# Single substitutions in a minibinder against a SUKH-4 family immunity protein

The target is a SUKH-4 family immunity protein from Streptomycetaceae.

Target sequence: MPQTLGELIRHDADDLAACALPDAARSTLTWAGLPADLPLFFSADRPDAPPAGGVLADLRTHLRAAGSGIEEPVLDVLAGWTRIGTDGFCVIAVQCTGDERGLGSVWAVHPRTGSGRYVNSSVSAFLLSLELLVTSRAAMPGMDPLAAGAAVTALQSGLAEIDPDAFHKDSTWWNVIVDQMWHGLF

Starting binder sequence: SREERRRELEVLNAWTERNIANNKEALVDVAEQIEEVEFELAEARSSGSASPAEVRALERESDELVYFFERISYFKDERAKMLAERKRRSRQ

Here is the predicted structure of the unmutated complex.
Amino acid sequence: MPQTLGELIRHDADDLAACALPDAARSTLTWAGLPADLPLFFSADRPDAPPAGGVLADLRTHLRAAGSGIEEPVLDVLAGWTRIGTDGFCVIAVQCTGDERGLGSVWAVHPRTGSGRYVNSSVSAFLLSLELLVTSRAAMPGMDPLAAGAAVTALQSGLAEIDPDAFHKDSTWWNVIVDQMWHGLF
Amino acid sequence: SREERRRELEVLNAWTERNIANNKEALVDVAEQIEEVEFELAEARSSGSASPAEVRALERESDELVYFFERISYFKDERAKMLAERKRRSRQ
């Protein structure tokens, strides 16, 4: 499990005390951690090389410090969300304010527009899903097209088993990844 | 073994090269779709016959296509870097 994802970045309870994170997300970040580097998919923020605004920054603070140029009404919605990493393009963040049903969910936030794409219902679901992704992709080089298609179908089913919300919304992060795998884009 | 490692690298490189080629094709296709949606959006804004909801739907479609273009471009560039580095190291 941890070896599959390589180095895992954990955070001290003191660093998490200032964050608005729900208890489940705190627990995952303290005890399990998130992968430091999954090429193409996700890199957790590192305390020794923090992003603009700091490690586990309020998302509005981060986006301002990064010079995003995002409109203030959009930044106001993102205030109180917590940045946890990047997928190489978008900021990956936890929703810590707003509707109670959405608290603790993970989103990919576009760094130039601030628009969000749903990822997972929790940080722990995100971590389990990344592990399944890495395991599934490791077997794909060398597969013929039929076997590759079956592997992508099995991956999608496993991701939905971990988190039914990963695919029930329009154009989620996982919908994009699975669709692109179907088309051999990665 | 050395031979086993070589075969694994060959499979991985071929798979990566195929992904990059697919990315390039997809970027062309998505760029064409963006141009088409931007034309439709300009027509809808100028004509007065399109409802505000129809204009917003075209705007969302354009935003989605731009997102796909940017993400596929990122994947292509990163995979090209990884492939080049992998080939460089294997020649040493």
């Amino acid at each position: 499990m941890p070896q599959t994802l390589g180095e895992l970045i954990r955070h001290d309870a003191d660093d998490l005390a200032a964050c608005a994170l729900p208890d489940a997300a705190r627990s995952t970040l303290t005890w399990a951690g998130l992968p430091a580097d999954l090429p193409l998919f996700f890199s957790a923020d590192r305390p020794d090389a923090p992003p603009a605004g700091g490690v586990l920054a309020d998302l509005r603070t981060h986006l301002r410090a990064a010079g995003s140029g995002i409109e203030e009404p959009v930044l106001d919605v993102l205030a109180g969300w917590t940045r946890i990493g990047t997928d190489g393009f978008c900021v990956i963040a936890v929703q810590c304010t707003g509707d109670e049903r959405g608290l603790g969910s993970v989103w990919a936030v576009h760094p130039r527009t601030g628009s969000g794409r749903y990822v997972n219902s929790s940080v722990s679901a995100f971590l389990l899903s990344l592990e399944l992704l890495v395991t599934s992709r490791a077997a794909m080089p060398g597969m013929d097209p039929l076997a590759a298609g079956a592997a992508v179908t099995a991956l999608q089913s496993g991701l939905a088993e971990i988190d039914p919300d990963a695919f029930h919304k329009d154009s989620t992060w996982w919908n994009v990844i699975v669709d692109q795998m179907w088309h051999g884009l990665f | 073994s050395r031979e086993e490692r070589r075969r694994e690298l060959e499979v991985l490189n071929a798979w990566t090269e195929r992904n990059i080629a697919n990315n390039k094709e997809a970027l062309v296709d998505v760029a064409e779709q963006i141009e088409e949606v931007e034309f439709e959006l300009a027509e809808a804004r100028s004509s007065g016959s399109a409802s505000p909801a129809e204009v917003r739907a075209l705007e969302r479609e354009s935003d989605e296509l731009v997102y796909f273009f940017e993400r596929i471009s990122y994947f292509k560039d990163e995979r090209a870097k990884m492939l080049a580095e992998r080939k460089r190291r294997s020649r040493q």

Every structure and binding outcome described here comes from computation, not from experiment.

## Arg71Met

The first mutant, Arg71Met in the binder's second helix, is a poorer predicted binder than the starting design, which remains the parent. Arg71 forms a salt bridge with target Asp87. Methionine gives this up and lies against target Phe89, Val176 and Gln180 instead. The new packing apparently does not repay the loss of a charge pair, although contacts also shift elsewhere.

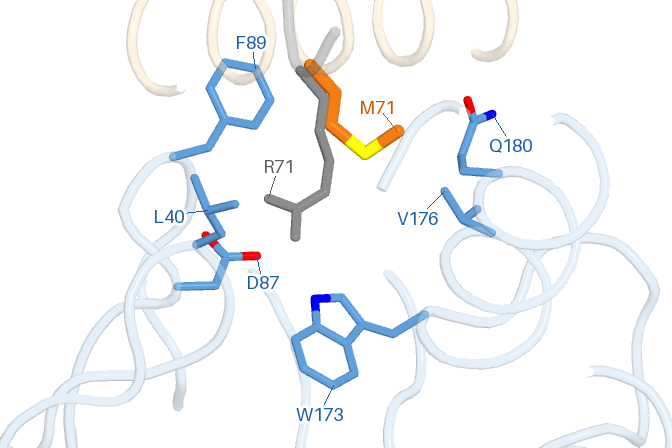
Arg71Met near target Asp87, Phe89, Val176 and Gln180, with the old side chain in gray, the new one in orange and target residues in blue. Throughout, dashed lines are the polar contacts of just the one model drawn; a bond that most other predictions lack is treated as absent in the text.

## Glu78Leu

With Glu78Leu, further along the second helix, the modelled interaction gets weaker. Both side chains rest against target Leu40, so the more hydrophobic leucine finds no new partner, while binder Asn23 loses touch with target Leu185. These small differences do not clearly explain the result.

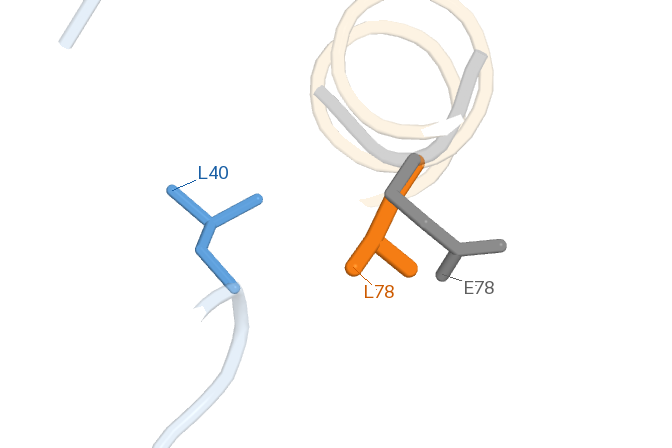
Glu78Leu beside target Leu40.

## Phe75Tyr

Phe75Tyr, also in the second helix, scores about level with the parent and is not kept. Tyrosine preserves the ring's packing against target Leu40, Gln180 and Phe186 and adds a hydrogen bond to Gln180. However, binder Asn19 and Asn23 lose contact with target Leu185, and binder Glu64 loses its hydrogen bond to target Ser171. The gains and losses may simply cancel.

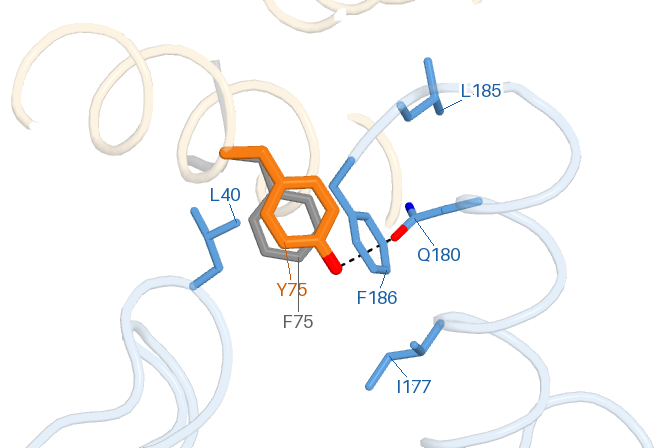
Phe75Tyr among target Leu40, Gln180, Leu185 and Phe186.

## Tyr67Val

Tyr67Val is predicted to be very harmful. In the parent, the tyrosine extends from the second helix to lie against target Phe89, Arg117 and Val176. The mutant cannot be placed reliably on the target, so there are no new contacts to inspect. A short, branched valine probably cannot span the surface that the ring covers.

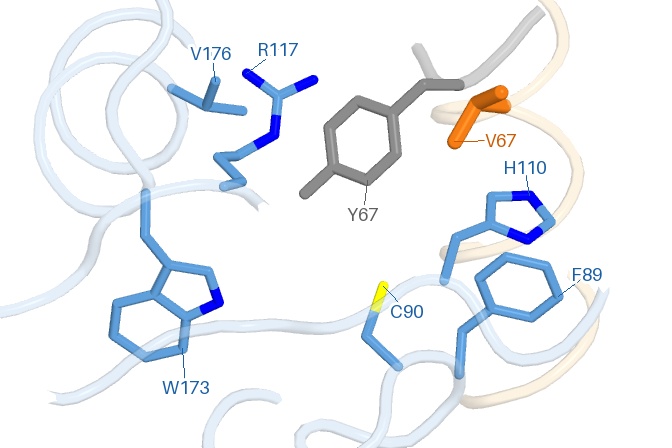
Tyr67Val with nearby target residues, including Phe89, Arg117 and Val176.

## Tyr74Arg

The substitution Tyr74Arg is predicted to be harmless but no improvement, so the parent stays. At this second-helix position, tyrosine and arginine both sit against target Gly88. Glycine leaves its backbone accessible, and the long stem of arginine seems to cover it about as well as an aromatic ring does.

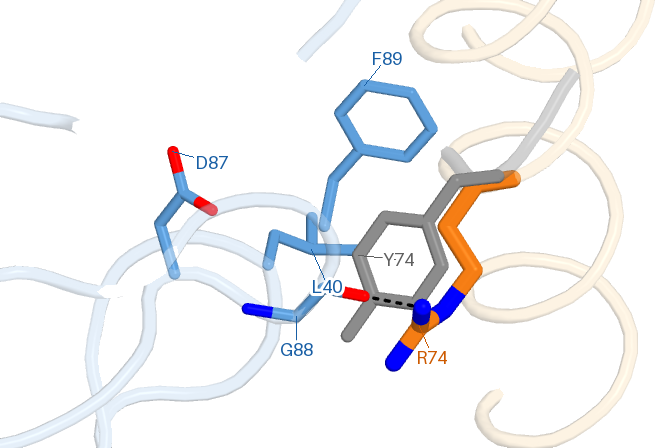
Tyr74Arg near target Leu40, Asp87, Gly88 and Phe89.

## Glu64Gly

The Glu64Gly mutant scores far below the parent. Glu64, in the second helix, makes a salt bridge with target Arg117 and a hydrogen bond to target Ser171, and without it the model finds no trustworthy bound arrangement. Glycine removes the side chain and also tends to destabilize helices, so this mutant alone cannot separate the two effects.

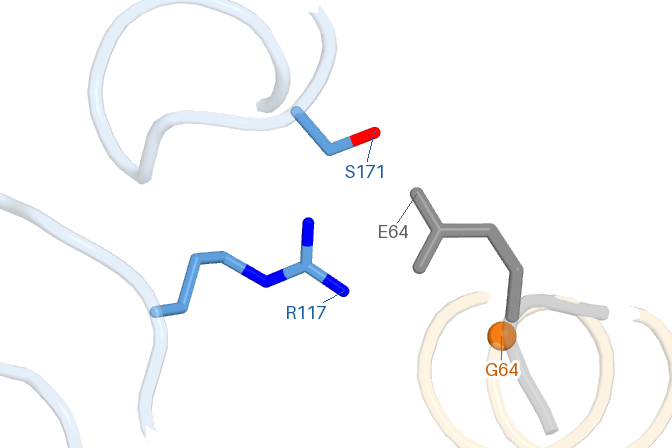
Glu64Gly opposite target Arg117 and Ser171.

## Asn22His

In the binder's first helix, Asn22His gives a design predicted to bind more weakly. Asparagine hydrogen-bonds to the backbone of target Gly184. Histidine keeps that bond and also presses against the glycine, so the contacts offer no clear reason for the decline.

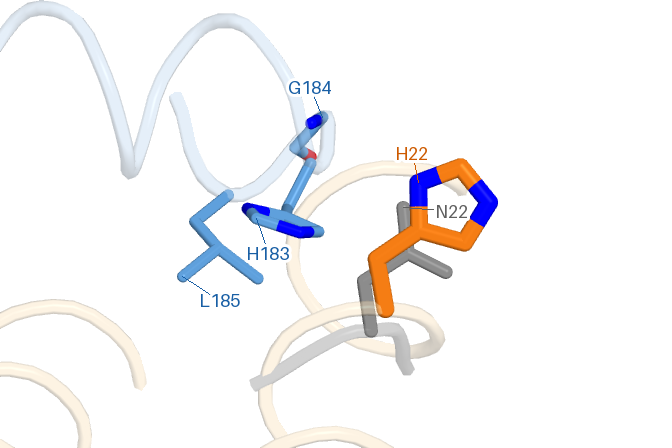
Asn22His beside target His183, Gly184 and Leu185.

## Ala53Ser

Ala53Ser leaves predicted binding essentially unchanged and is not carried forward. Neither alanine nor serine makes a lasting contact with the target from this part of the second helix, which probably explains why an added hydroxyl matters so little.

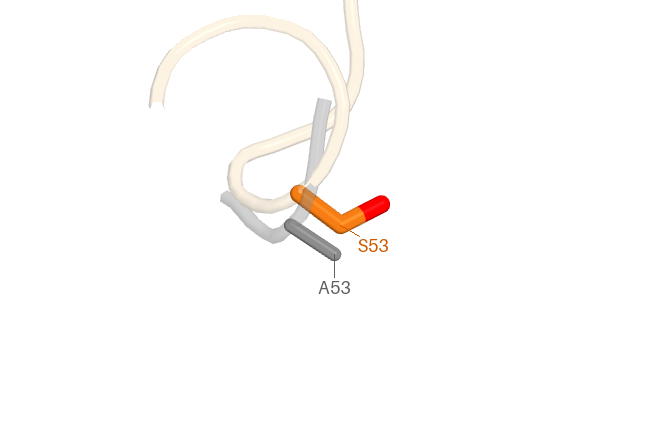
Ala53Ser, with no target residue close enough to be drawn.

## Glu78Phe

Glu78Phe makes a much poorer predicted binder. The parent's glutamate leans on target Leu40, whereas the mutant has no dependable position on the target. Together with Glu78Leu, this suggests that a hydrophobic neighbor is not reason enough to make a side chain hydrophobic. Glutamate can offer its carbon stem for packing while leaving its charged tip in water.

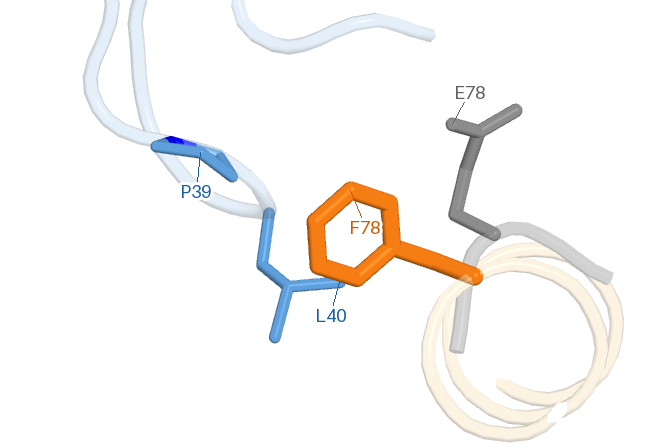
Glu78Phe near target Pro39 and Leu40.

## Asn23Ser

Asn23Ser, in the first helix, is predicted to be helpful, and this mutant becomes the parent. Asparagine rests on target Leu185, which the smaller serine only grazes. The new contacts appear on the other helix, where binder Arg71 meets target Val176 and binder Tyr74 hydrogen-bonds to the backbone of target Gly88. A smaller residue here may let the whole binder settle differently, which would make the benefit indirect.

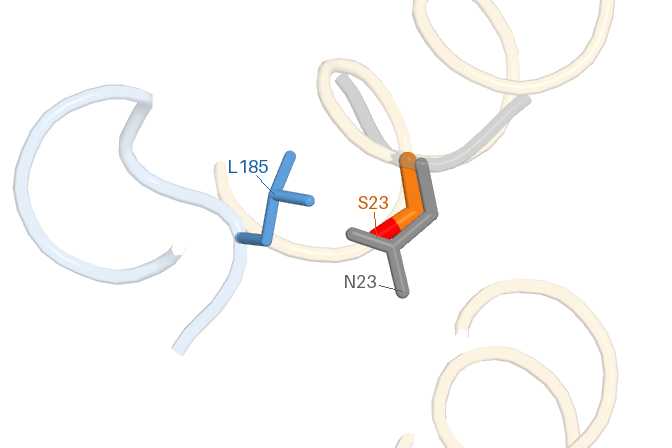
Asn23Ser beside target Leu185.

## Tyr74Asn

On the Ser23 parent, the modelled interaction gets much weaker with Tyr74Asn. Tyrosine now both covers target Gly88 and hydrogen-bonds to its backbone, but asparagine holds no consistent contact with the target. Since arginine is tolerated here in the starting design, the likely requirement is a side chain long enough to reach the target loop, aromatic or not.

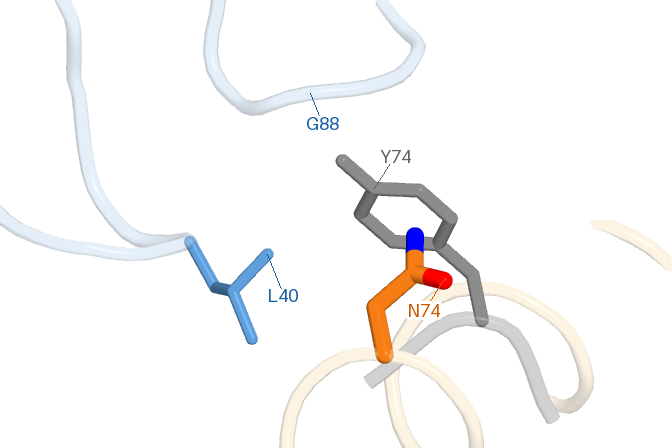
Tyr74Asn with target Leu40 and Gly88.

## Phe75Arg

The Phe75Arg mutant is predicted to bind more tightly and takes over as parent, with Ser23 retained. Before the substitution, Phe75 lies against target Leu40. Arginine keeps that contact, reaches target Phe186, and hydrogen-bonds to target Gln180 and the Leu40 backbone. Elsewhere, binder Ser23 and Arg71 gain hydrogen bonds to the backbones of target Leu185 and Asp87, respectively, while some contacts go, including the bond from binder Tyr74 to target Gly88.

Arginine combines a stem that packs with a tip that donates hydrogen bonds. Tyrosine also bonds to Gln180, without benefit, so the Leu40 backbone bond or the surrounding rearrangement is the likelier source of the gain.

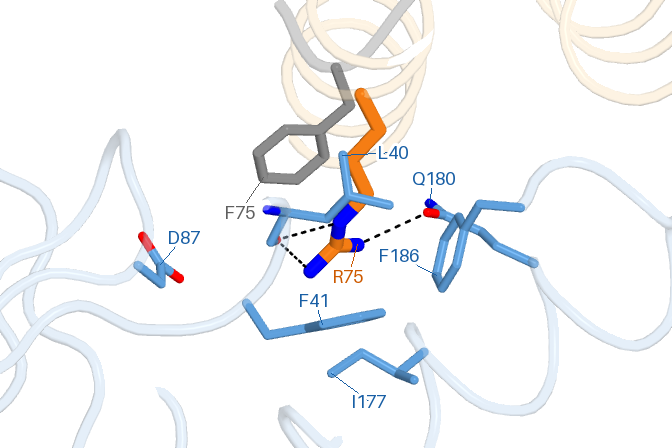
Phe75Arg among target Leu40, Phe41, Asp87, Gln180 and Phe186.

## Tyr67Trp

Tyr67Trp scores far below the new parent. Tyrosine here sits against target Arg117 and Val176. Tryptophan keeps Arg117 but trades Val176 for target Cys90, His110 and Ser115, and binder Glu64 loses its hydrogen bond to target Ser171. The larger ring may not fit where tyrosine does. With valine also strongly disfavored, the site appears sensitive to size and shape in both directions.

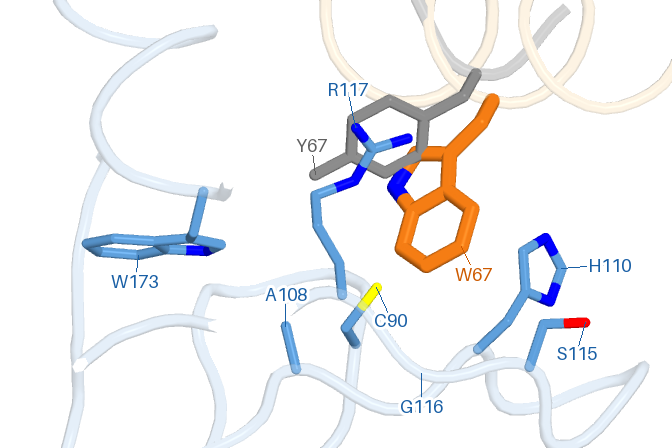
Tyr67Trp near target Cys90, His110, Ser115 and Arg117.

## Asp77Asn

Asp77Asn makes no appreciable difference to the modelled interaction, and the parent is retained. Although position 77 adjoins interface residues in the second helix, neither side chain engages the target steadily. Its negative charge seems dispensable for predicted binding.

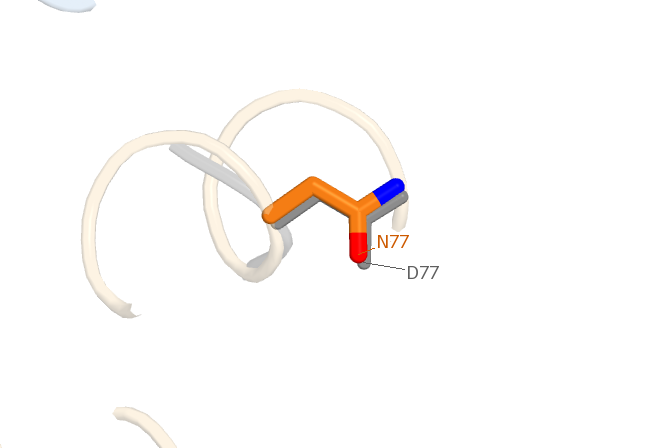
Asp77Asn, with no target residue near enough to show.

## Glu78Phe alongside Ser23 and Arg75

Made on the current parent, Glu78Phe is predicted to be harmful, though the drop is smaller than on the starting design. The ring touches target Pro39 as well as Leu40, the glutamate's partner. Meanwhile, binder Met82 loses its own contact with Pro39, and binder Glu70 loses its salt bridge to target Arg112. Phenylalanine may be gaining contact at the expense of other residues.

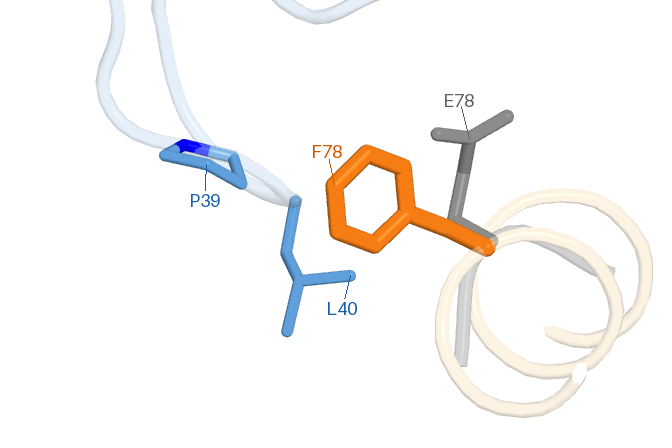
Glu78Phe in the Ser23 and Arg75 background, beside target Pro39 and Leu40.

## Glu64Asn

With Glu64Asn, the design is predicted to bind far more weakly. Asparagine still hydrogen-bonds to target Arg117, but the salt bridge and the bond to target Ser171 are gone, and contacts shift along both binder helices. Glycine and asparagine both lack glutamate's charge and reach, which points to those properties as important. Both are also less favorable in a helix, which may contribute.

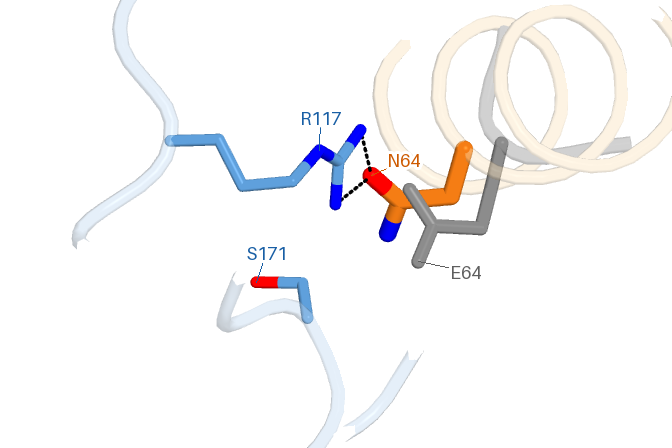
Glu64Asn opposite target Arg117 and Ser171.

## Arg79Gln

Arg79Gln, in the second helix, yields a better predicted binder and is kept. Arginine touches target Leu40 but brings its positive charge close to target Arg137. Neutral glutamine retains Leu40, adds packing against target Phe186 and hydrogen-bonds to the backbone of target Leu185. At target Gly184, binder Asn22 gains packing while binder Asn19 loses a hydrogen bond. Relief of repulsion and the new contacts probably both help, though this mutant cannot separate them.

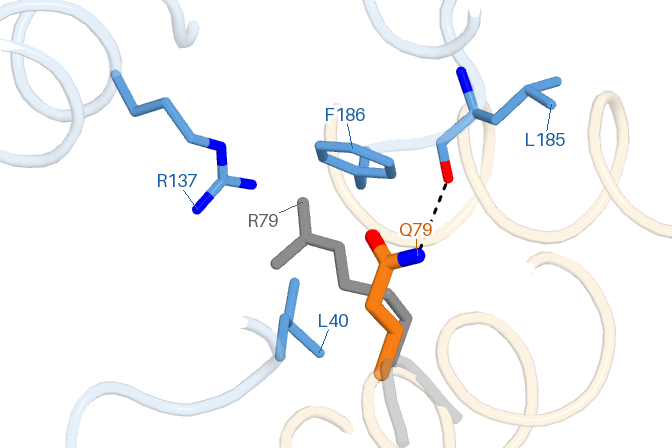
Arg79Gln among target Leu40, Arg137, Leu185 and Phe186.

## Asn23Ser, Phe75Arg and Arg79Gln together

The best design carries these three substitutions. It scores far above the starting design, and its interface is predicted with confidence.

Final binder sequence: SREERRRELEVLNAWTERNIANSKEALVDVAEQIEEVEFELAEARSSGSASPAEVRALERESDELVYFFERISYRKDEQAKMLAERKRRSRQ

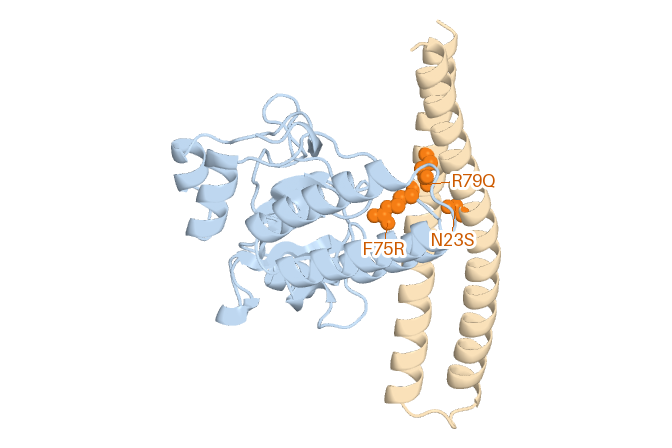
The final complex, with the target in pale blue, the binder in pale orange and the side chains of Ser23, Arg75 and Gln79 as orange spheres.

## What this target wants from a binder

Along the binder's second helix, the predictions favor complementary charges: Glu64 facing target Arg117, and Arg71 facing target Asp87. Binder Glu70 likewise pairs with target Arg112, though no mutant tests it. They also favor tyrosine at 67 and a long side chain, such as tyrosine or arginine, at 74. Around target Leu40, Leu185 and Phe186, the preferred binder residues are Arg75 and Gln79, which pack against hydrophobic side chains while hydrogen-bonding to loop backbone.

On the first helix, the predictions favor asparagine at 22 and a small serine at 23, bonded to the backbones of target Gly184 and Leu185. Binder Val11, Leu12 and Trp15 cover target Pro141, but their importance is untested.

The predictions argue against removing the charges at 64 and 71, shrinking or enlarging Tyr67, shortening residue 74, placing histidine at 22, making Glu78 hydrophobic, or leaving a positive charge at 79 near target Arg137. They do not reward added contact as such, so each new contact is best weighed against what the rest of the interface gives up.